Interviewer: The target is the uncharacterized HTH-type transcriptional regulator MT0088 from Mycobacterium tuberculosis: MESEPLYKLKAEFFKTLAHPARIRILELLVERDRSVGELLSSDVGLESSNLSQQLGVLRRAGVVAARRDGNAMIYSIAAPDIAELLAVARKVLARVLSDRVAVLEDLRAGGSAT

The starting antibody Fv, numbered sequentially along each chain, is: VH: QVQLQESGPGLVKPSETLSLTCTVSGFSVRNFVLHWVRQAPGKGLEWLGVIYPDGLADYNTPFTSRLTISVDTSKNQFSLKLSSVTAADTAVYYCARDLFLYLDHWGQGTLVTVSS VL: EIVLTQSPDFQSVTPKEKVTITCRASQSVGDDLHWYQQKPDQSPKLLIKHASTLESGIPSRFSGSGSGTDFTLTINSLEAEDAATYYCQQGDDLPYTFGQGTKLEIK

The two are predicted to dock like this:
């Protein structure tokens, strides 16, 4: 029987994704499927070997898939759930940043009053 | 419970094809990244290759011309074929499941001897 | 390919002593370095994942540390059942590679 609790598996999953290049690759693939060449020419800013390694990590983590189309390798998100995950993460981040703007505004006002 | 079990002939003649099957239970082969690893007697572990849920595979460089890994989702199995074997291919062969870049469950291993 | 070099190759150890095994990677693997125990005639068993995270069901006398290129597996207060060969494995890039192994024996 699987003995690993789900919250630990969730932590490992998020840790695997916690890399700026991986997040950017996923964002680009959420927009549309892309070839390696399109990803190389993108704002991810990785050289070929590093991009290949990052794509490999994402494939082994189950968040991207690949298919061959003629001579090109095409990458995609593995499931629509990945797009939903990123969208929710964006919503949470927007709220957190909004709260920090309010805290910074309070500190400016508090610096004059408290 | 997660289980992996290798099966296949224990004796293979030189120049022939080694063929193994890994039968899994407790998970679906279509949802996981799956590996083959081998160990020559008294030696260390050697990674052979991986198959992805998308059906594509990657192979360790020395094996790219001889090795095929495939999946049969209807039987919940994945397989290894290694062609043109020699005595150097005598080893215990393991199938294993990748979770987050590590191999969390391994089969018991099956010894394949290449001998005339 | 990323080469993993373990040290020592072999160690004969008295029960209850502390054992340290090191693994050095030829390039940074972040914390994608994992440790396995293999007893004679058995398959490898995962002990430590992502450098320092103990797998469920593994005794707390096992611990791991390190990041980047230098990693350590520690067994605090060795038990007789810990006699085995230990391997590190990196998952940062394909091919997955293993260290050459460290064999522990009980004196």
């Amino acid at each position: 029987m699987e003995s690993e609790p789900l919250y630990k598996l969730k932590a490992e999953f998020f840790k695997t994704l916690a890399h700026p290049a991986r997040i950017r690759i996923l964002e680009l693939l959420v927009e549309r499927d892309r070839s390696v060449g399109e990803l190389l020419s993108s704002d991810v800013g990785l050289e070929s070997s590093n991009l290949s390694q990052q794509l490999g990590v994402l494939r082994r983590a189950g968040v991207v898939a690949a298919r061959r189309d003629g001579n090109a390798m095409i990458y995609s998100i593995a499931a629509p759930d990945i797009a939903e995950l990123l969208a929710v993460a964006r919503k949470v981040l927007a709220r957190v940043l909004s709260d920090r703007v309010a805290v910074l505004e309070d500190l400016r006002a508090g610096g004059s009053a408290t | 419970q997660v289980q992996l079990q290798e099966s296949g002939p224990g004796l293979v003649k030189p120049s022939e094809t080694l063929s193994l099957t890994c039968t899994v239970s407790g998970f679906s082969v279509r949802n996981f990244v799956l590996h083959w690893v081998r160990q020559a007697p008294g030696k260390g572990l050697e990674w052979l290759g991986v198959i992805y849920p998308d059906g594509l595979a990657d192979y360790n460089t020395p094996f790219t011309s001889r090795l095929t890994i495939s999946v049969d989702t209807s039987k919940n199995q994945f397989s290894l074929k290694l062609s043109s074997v020699t005595a150097a291919d005598t080893a215990v062969y393991y199938c294993a499941r990748d979770l987050f870049l590590y191999l969390d469950h391994w089969g018991q291993g099956t010894l394949v001897t290449v001998s005339s | 390919e990323i080469v993993l070099t373990q040290s020592p190759d072999f160690q004969s150890v008295t029960p209850k002593e502390k054992v340290t095994i090191t693994c050095r990677a030829s390039q940074s693997v972040g914390d994608d370095l994992h440790w396995y125990q293999q007893k004679p005639d058995q398959s490898p068993k995962l002990l430590i994942k992502h450098a320092s995270t103990l797998e469920s069901g593994i005794p707390s006398r096992f611990s791991g540390s390190g990041s980047g290129t230098d990693f350590t597996l520690t067994i605090n207060s060795l038990e007789a059942e810990d006699a085995a060969t230990y391997y590190c494995q990196q998952g940062d890039d394909l091919p997955y590679t293993f260290g050459q192994g460290t064999k522990l024996e009980i004196k």

Designer: All the structures and binding effects here come from computation rather than measurement.

Interviewer: The first candidate has tryptophan in place of light Asp92, which hydrogen-bonds to target Gln53 through its backbone and side chain. Which binds more tightly, this or the starting design?

Designer: Neither; they are predicted to be about equivalent, so the start remains the running best. Tryptophan keeps the backbone bond and rests against target Gln53, which may offset the lost side-chain bond.

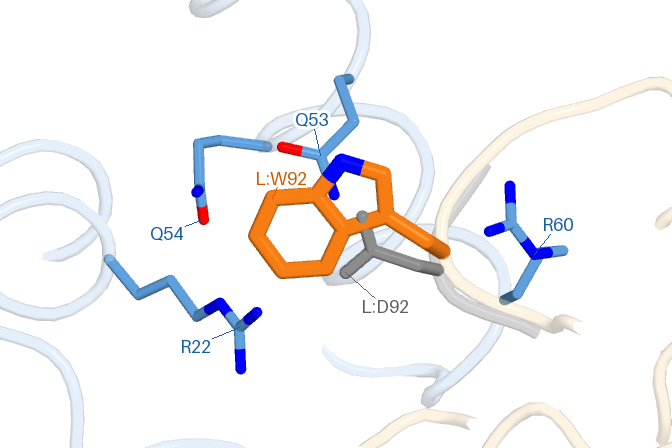
Tryptophan (orange) in place of light Asp92 (gray), with target Arg22, Gln53, Gln54 and Arg60 in blue. In every panel, a dashed line is a polar contact in that particular model; the discussion ignores those that don't recur across predictions.

Interviewer: Is there any binding benefit from asparagine in place of that same light Asp92?

Designer: None. It's a predicted liability, and aspartate stays. Asparagine preserves the hydrogen bonds to target Gln53, so the local contacts don't explain the drop.

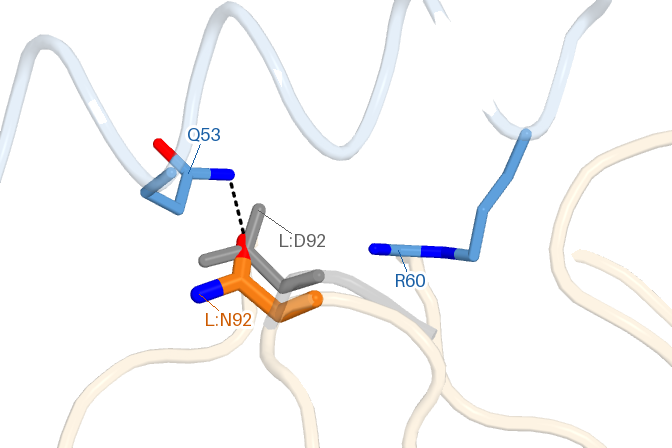
Asparagine in place of light Asp92, with target Gln53 and Arg60.

Interviewer: Heavy Asp54 forms a salt bridge with target Arg59 and a hydrogen bond to the backbone of target Ala66. What happens to binding with isoleucine in its place?

Designer: It is predicted to fall sharply, so the mutation is dropped. The isoleucine cannot be placed reliably in the model. A hydrocarbon side chain offers neither a charge nor a hydrogen-bond acceptor, which probably accounts for the loss.

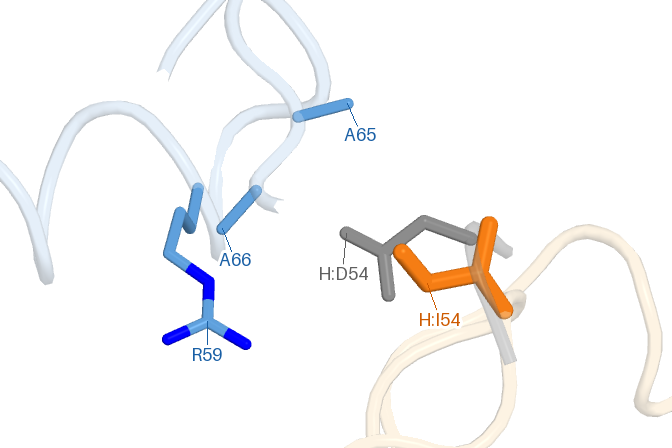
Isoleucine in place of heavy Asp54, with target Arg59, Ala65 and Ala66.

Interviewer: Heavy Leu101 lies against target Val57 and Arg60. Is a candidate with glutamine in its place predicted to bind more strongly?

Designer: Yes, slightly, and it becomes the running best. Glutamine only grazes target Thr16, Val57, Arg60 and Ala61, so no firm new contact explains the gain. A longer, more flexible side chain may settle against these helices more easily.

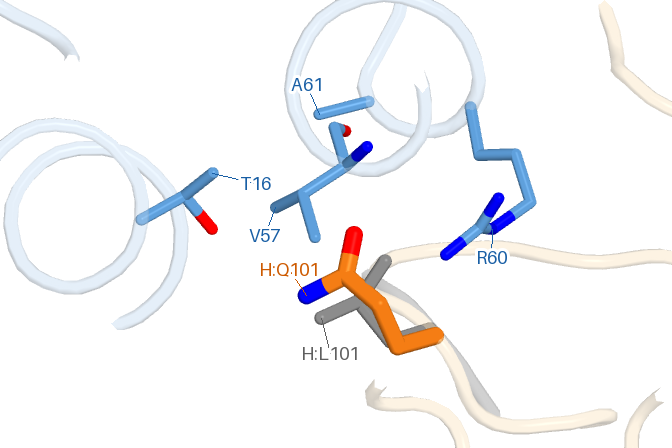
Glutamine in place of heavy Leu101, with target Thr16, Val57, Arg60 and Ala61.

Interviewer: With heavy Gln101 carried forward, what do you expect from asparagine in place of light Asp92, the hydrogen-bond partner of target Gln53?

Designer: Predicted binding is comparable to the running best, which stays as it is. Asparagine touches target Gln53 and bonds to it through the side chain, though the backbone bond goes. The contacts don't show why the mutation is tolerated this time.

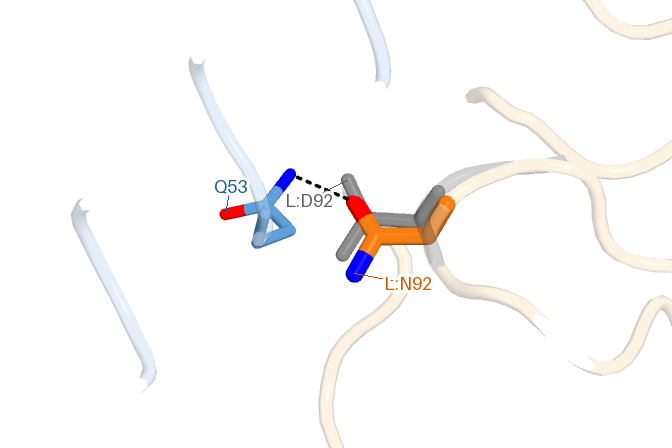
Asparagine in place of light Asp92, with target Gln53.

Interviewer: Next door, light Asp93 leans on target Gln53. With threonine in its place, which binds more tightly, the candidate or the running best?

Designer: The running best, by a slight predicted margin. Threonine makes only glancing contact with target Gln53 and Arg60. Aspartate may fit more snugly, and its negative charge may suit the nearby arginine.

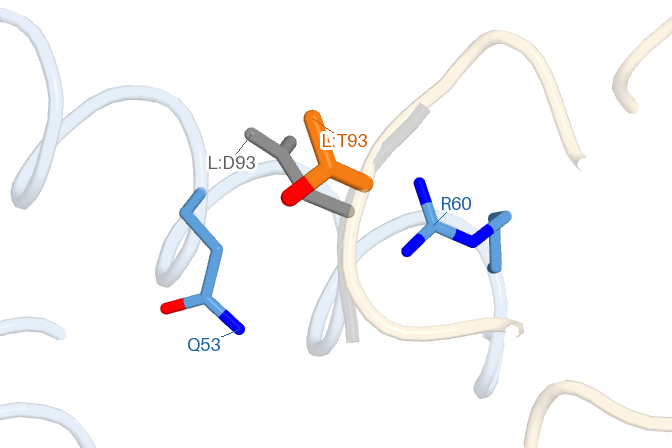
Threonine in place of light Asp93, with target Gln53 and Arg60.

Interviewer: Light Tyr96 lies against target Arg60 and hydrogen-bonds to it. Any benefit from valine in its place?

Designer: None. Computed binding is weaker, so tyrosine stays. Valine hardly reaches target Arg60, and light Leu94 loses its contact there too. Heavy Asp98 gains a salt bridge to that arginine, but apparently this cannot replace the tyrosine's ring and hydroxyl.

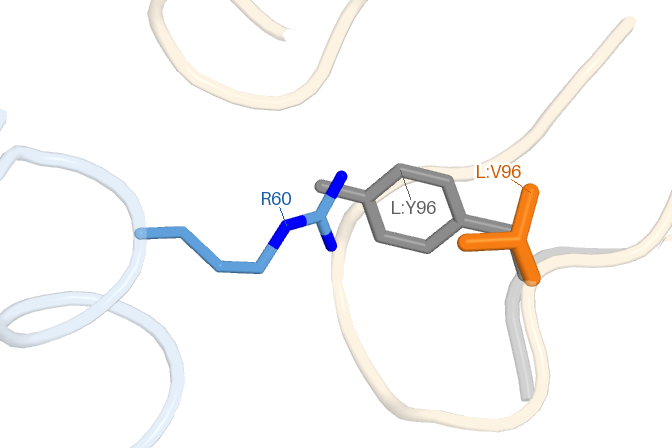
Valine in place of light Tyr96, with target Arg60.

Interviewer: What happens with valine in place of heavy Asp54, the partner of target Arg59 and Ala66?

Designer: Predicted binding goes down steeply, and the candidate is set aside. The model gives no trustworthy position for valine. Like isoleucine, it is nonpolar and branched close to the backbone, so it likely fails for the same reason.

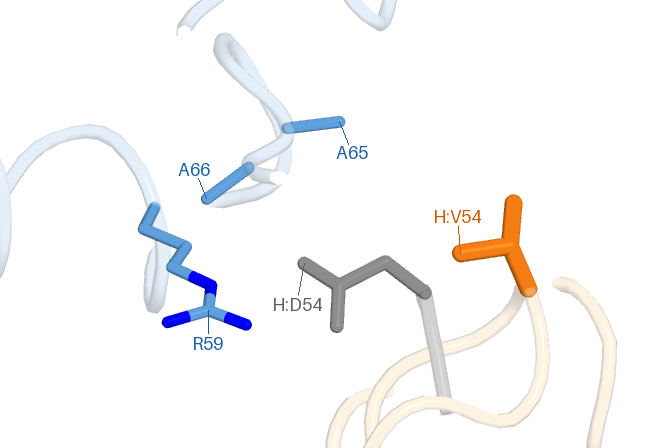
Valine in place of heavy Asp54, with target Arg59, Ala65 and Ala66.

Interviewer: Heavy Tyr52 rests against target Arg59. Does glycine in its place give stronger predicted binding?

Designer: No, it appears far weaker, and tyrosine is kept. Glycine leaves only a trace of contact with target Arg59, and new contacts elsewhere with target Met1 and Glu2 don't compensate. The ring probably holds the arginine in position for its salt bridges, and glycine may also loosen the loop.

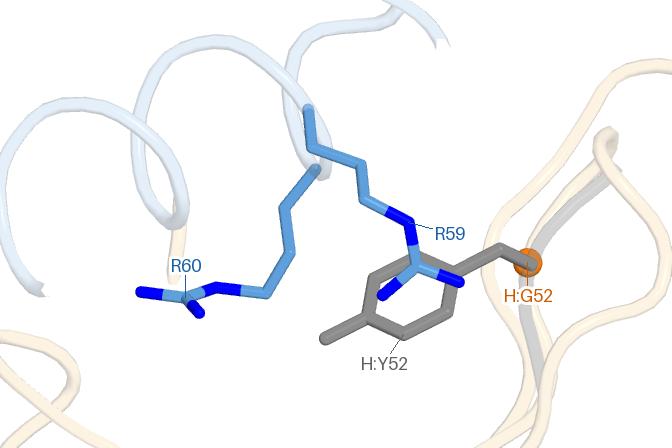
Glycine in place of heavy Tyr52, with target Arg59 and Arg60.

Interviewer: Heavy Tyr102 sits against target Glu12 and hydrogen-bonds to it. What is the expected outcome of serine in its place?

Designer: Binding is predicted to be impaired, so the running best stands. Serine has a hydroxyl but makes no lasting contact with the target, presumably because it is too short. Light Asp92 also loses its backbone bond to target Gln53.

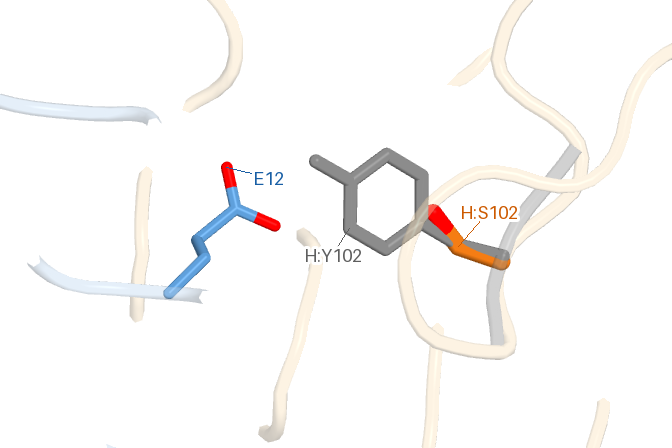
Serine in place of heavy Tyr102, with target Glu12.

Interviewer: Now compare alanine in place of heavy Tyr102 with the running best, where the tyrosine meets target Glu12. Which binds more tightly?

Designer: The running best does, according to the prediction. Alanine also finds no stable contact. Light His50 touches target Glu12 in both the serine and alanine candidates, but in this setting it seems a poor substitute for the tyrosine.

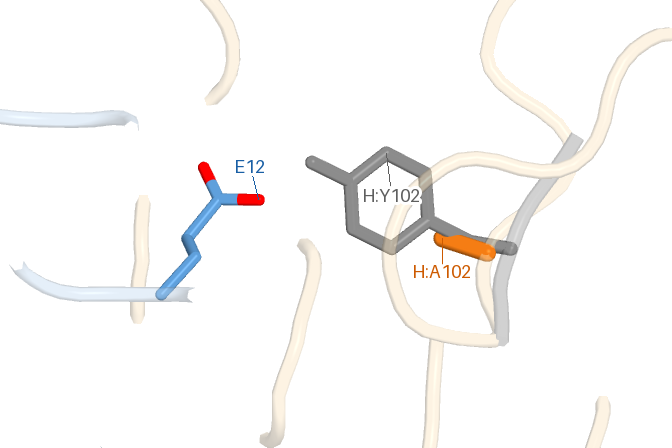
Alanine in place of heavy Tyr102, with target Glu12.

Interviewer: Any benefit from tryptophan in place of heavy Asp54, at its contacts with target Arg59 and Ala66?

Designer: None. It's a severe predicted liability and is discarded. The tryptophan's placement is too uncertain to describe its contacts. Since small and large hydrophobic residues all fare badly here, the missing carboxylate is a likelier cause than size.

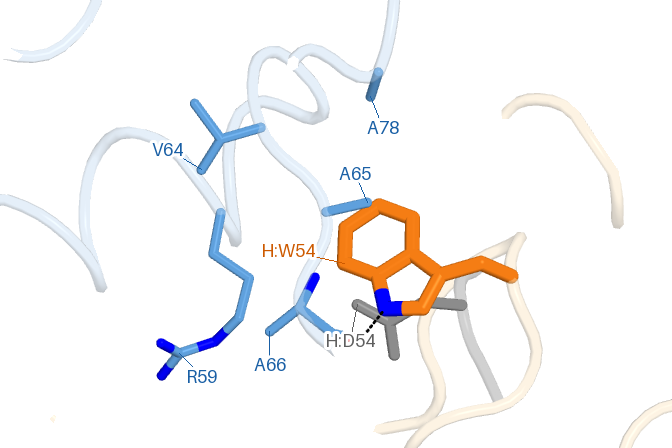
Tryptophan in place of heavy Asp54, with target Arg59, Val64, Ala65, Ala66 and Ala78.

Interviewer: Light Asp31 makes a salt bridge with target Lys15. What happens to binding with tyrosine in its place?

Designer: It is expected to go down, so aspartate remains. Tyrosine lies against target Lys15 but cannot pair with its charge. Elsewhere, light Asp32 gains a salt bridge to target Arg22, while heavy Asp54 loses its bond to target Ala66. The lost charge pair is a plausible cause, though the distant shifts may contribute.

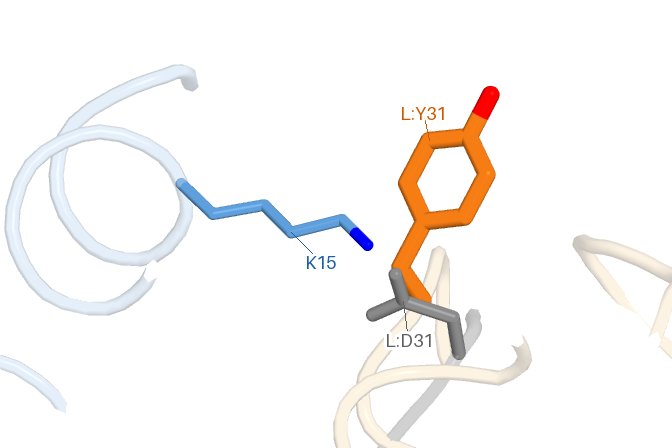
Tyrosine in place of light Asp31, with target Lys15.

Interviewer: Heavy Leu56 contacts target Ala66, Arg67 and Met73. Is a candidate with glycine in its place predicted to bind more strongly?

Designer: Yes, it appears to, and it becomes the running best. Glycine gives up those contacts and just brushes target Arg59, while heavy Asp54 now nestles against target Ala65. Less bulk or more backbone freedom may let the loop seat that aspartate better.

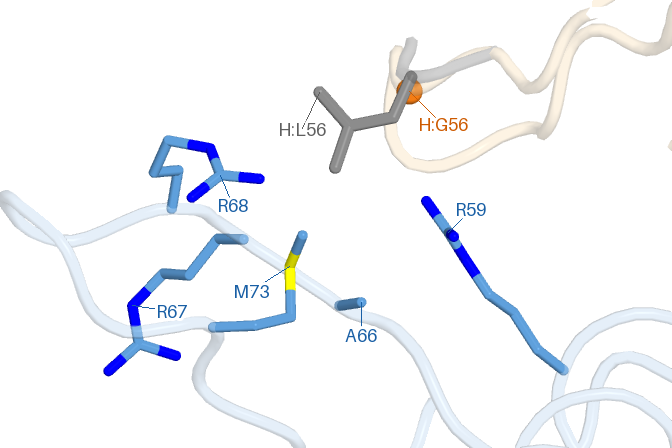
Glycine in place of heavy Leu56, with target Arg59, Ala66, Arg67, Arg68 and Met73.

Interviewer: With heavy Gly56 and Gln101 both present, light Asp92 still bonds to target Gln53. What do you expect from asparagine in its place now?

Designer: Comparable predicted binding, so the mutation isn't adopted. Asparagine keeps those bonds, presses against target Gln53 and adds a backbone bond to target Arg60. The extra contacts bring no evident advantage.

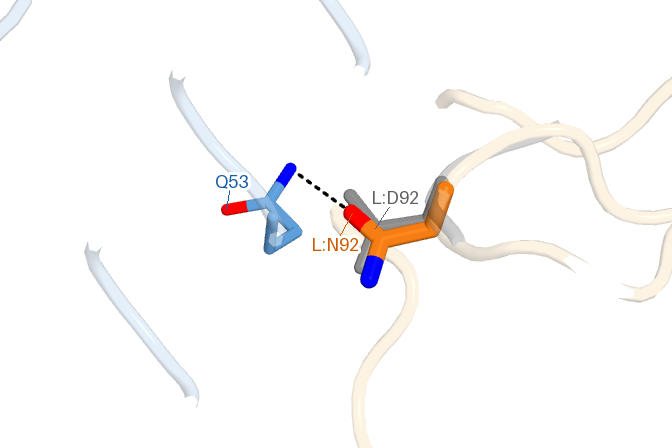
Asparagine in place of light Asp92, shown with target Gln53.

Interviewer: Heavy Gln101 now skims target Val57, Arg60 and Ala61. With methionine in its place, which binds more tightly, the candidate or the running best?

Designer: The candidate is predicted to, and it takes over as the running best. Methionine fits closely against those same target residues. It is flexible like glutamine but nonpolar, which probably suits valine, alanine and the hydrocarbon stem of arginine. Leucine is nonpolar too, so shape and reach seem to matter as well.

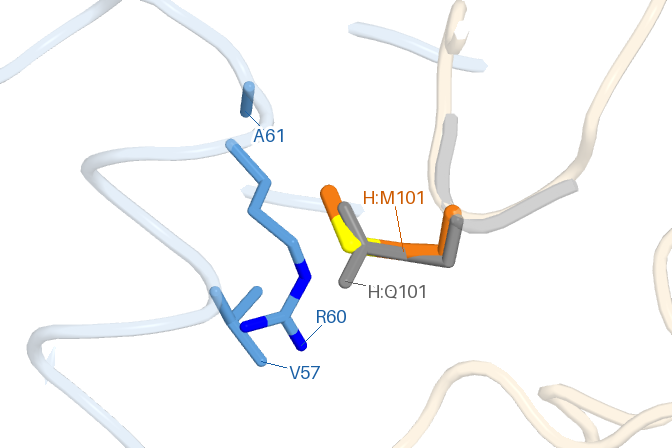
Methionine in place of heavy Gln101, with target Val57, Arg60 and Ala61.

Interviewer: Beside the new methionine, heavy Tyr102 still touches and hydrogen-bonds to target Glu12. Any benefit from serine in its place here?

Designer: No predicted benefit and no harm, so tyrosine stays. Serine again has no persistent target contact, but heavy Gln1 and Val2 gain backbone hydrogen bonds to target Glu2. These may offset the loss, or the improved interface may depend less on the tyrosine.

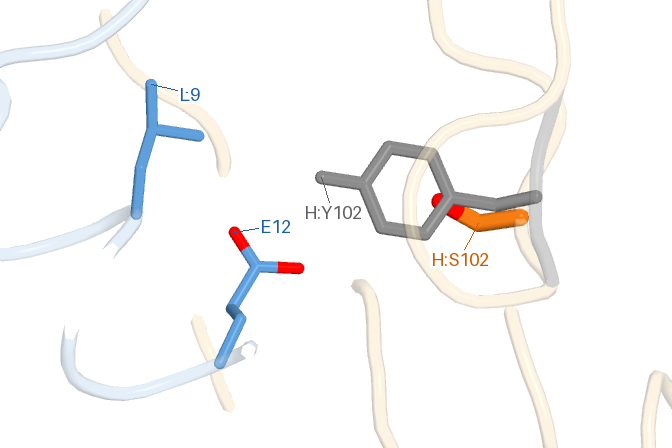
Serine in place of heavy Tyr102, with target Leu9 and Glu12.

Interviewer: Which design is best overall?

Designer: The one with glycine in place of heavy Leu56 and methionine in place of heavy Leu101, reached by way of glutamine. It is predicted to bind far better than the start, and its interface is modelled with confidence. Its sequence is: VH: QVQLQESGPGLVKPSETLSLTCTVSGFSVRNFVLHWVRQAPGKGLEWLGVIYPDGGADYNTPFTSRLTISVDTSKNQFSLKLSSVTAADTAVYYCARDLFMYLDHWGQGTLVTVSS VL: EIVLTQSPDFQSVTPKEKVTITCRASQSVGDDLHWYQQKPDQSPKLLIKHASTLESGIPSRFSGSGSGTDFTLTINSLEAEDAATYYCQQGDDLPYTFGQGTKLEIK

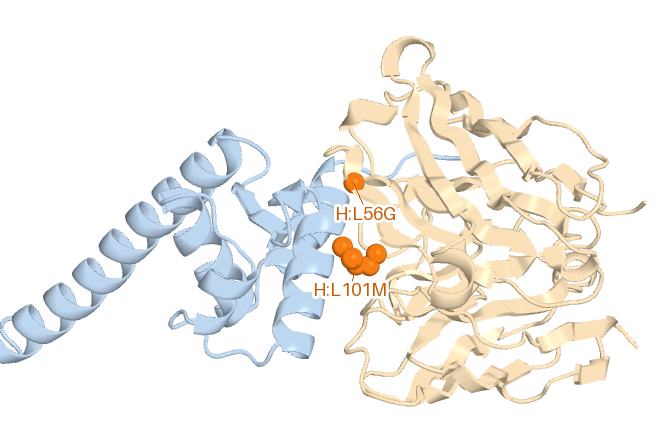
The whole final complex, with the target pale blue, the binder pale orange and the side chains that differ from the start as orange spheres.

Interviewer: What does this target want from a binder?

Designer: The predictions favor a binder built around target Arg59 and Arg60. At Arg59, that means aspartate at heavy 54, which also bonds to the target backbone, and the ring of heavy Tyr52, with glycine preferred to leucine at heavy 56. At Arg60, they favor the ring and hydroxyl of light Tyr96 and a flexible, nonpolar methionine at heavy 101 that also covers target Val57 and Ala61.

Farther out, they favor the negative charge of light Asp31 opposite target Lys15 and, mildly, light Asp93 beside target Gln53. Heavy Tyr102 is worth keeping against target Glu12, although serine is tolerated in the best design. Light 92 is more permissive, but neither tryptophan nor asparagine improves on aspartate.

The predictions argue most strongly against hydrophobic residues at heavy 54 and against removing the ring at heavy 52, then against shrinking light Tyr96 or trading the charge at light 31 for a ring. They also suggest that more contact isn't always better, since giving up a side chain at heavy 56 helps, perhaps by letting a more important neighbor fit.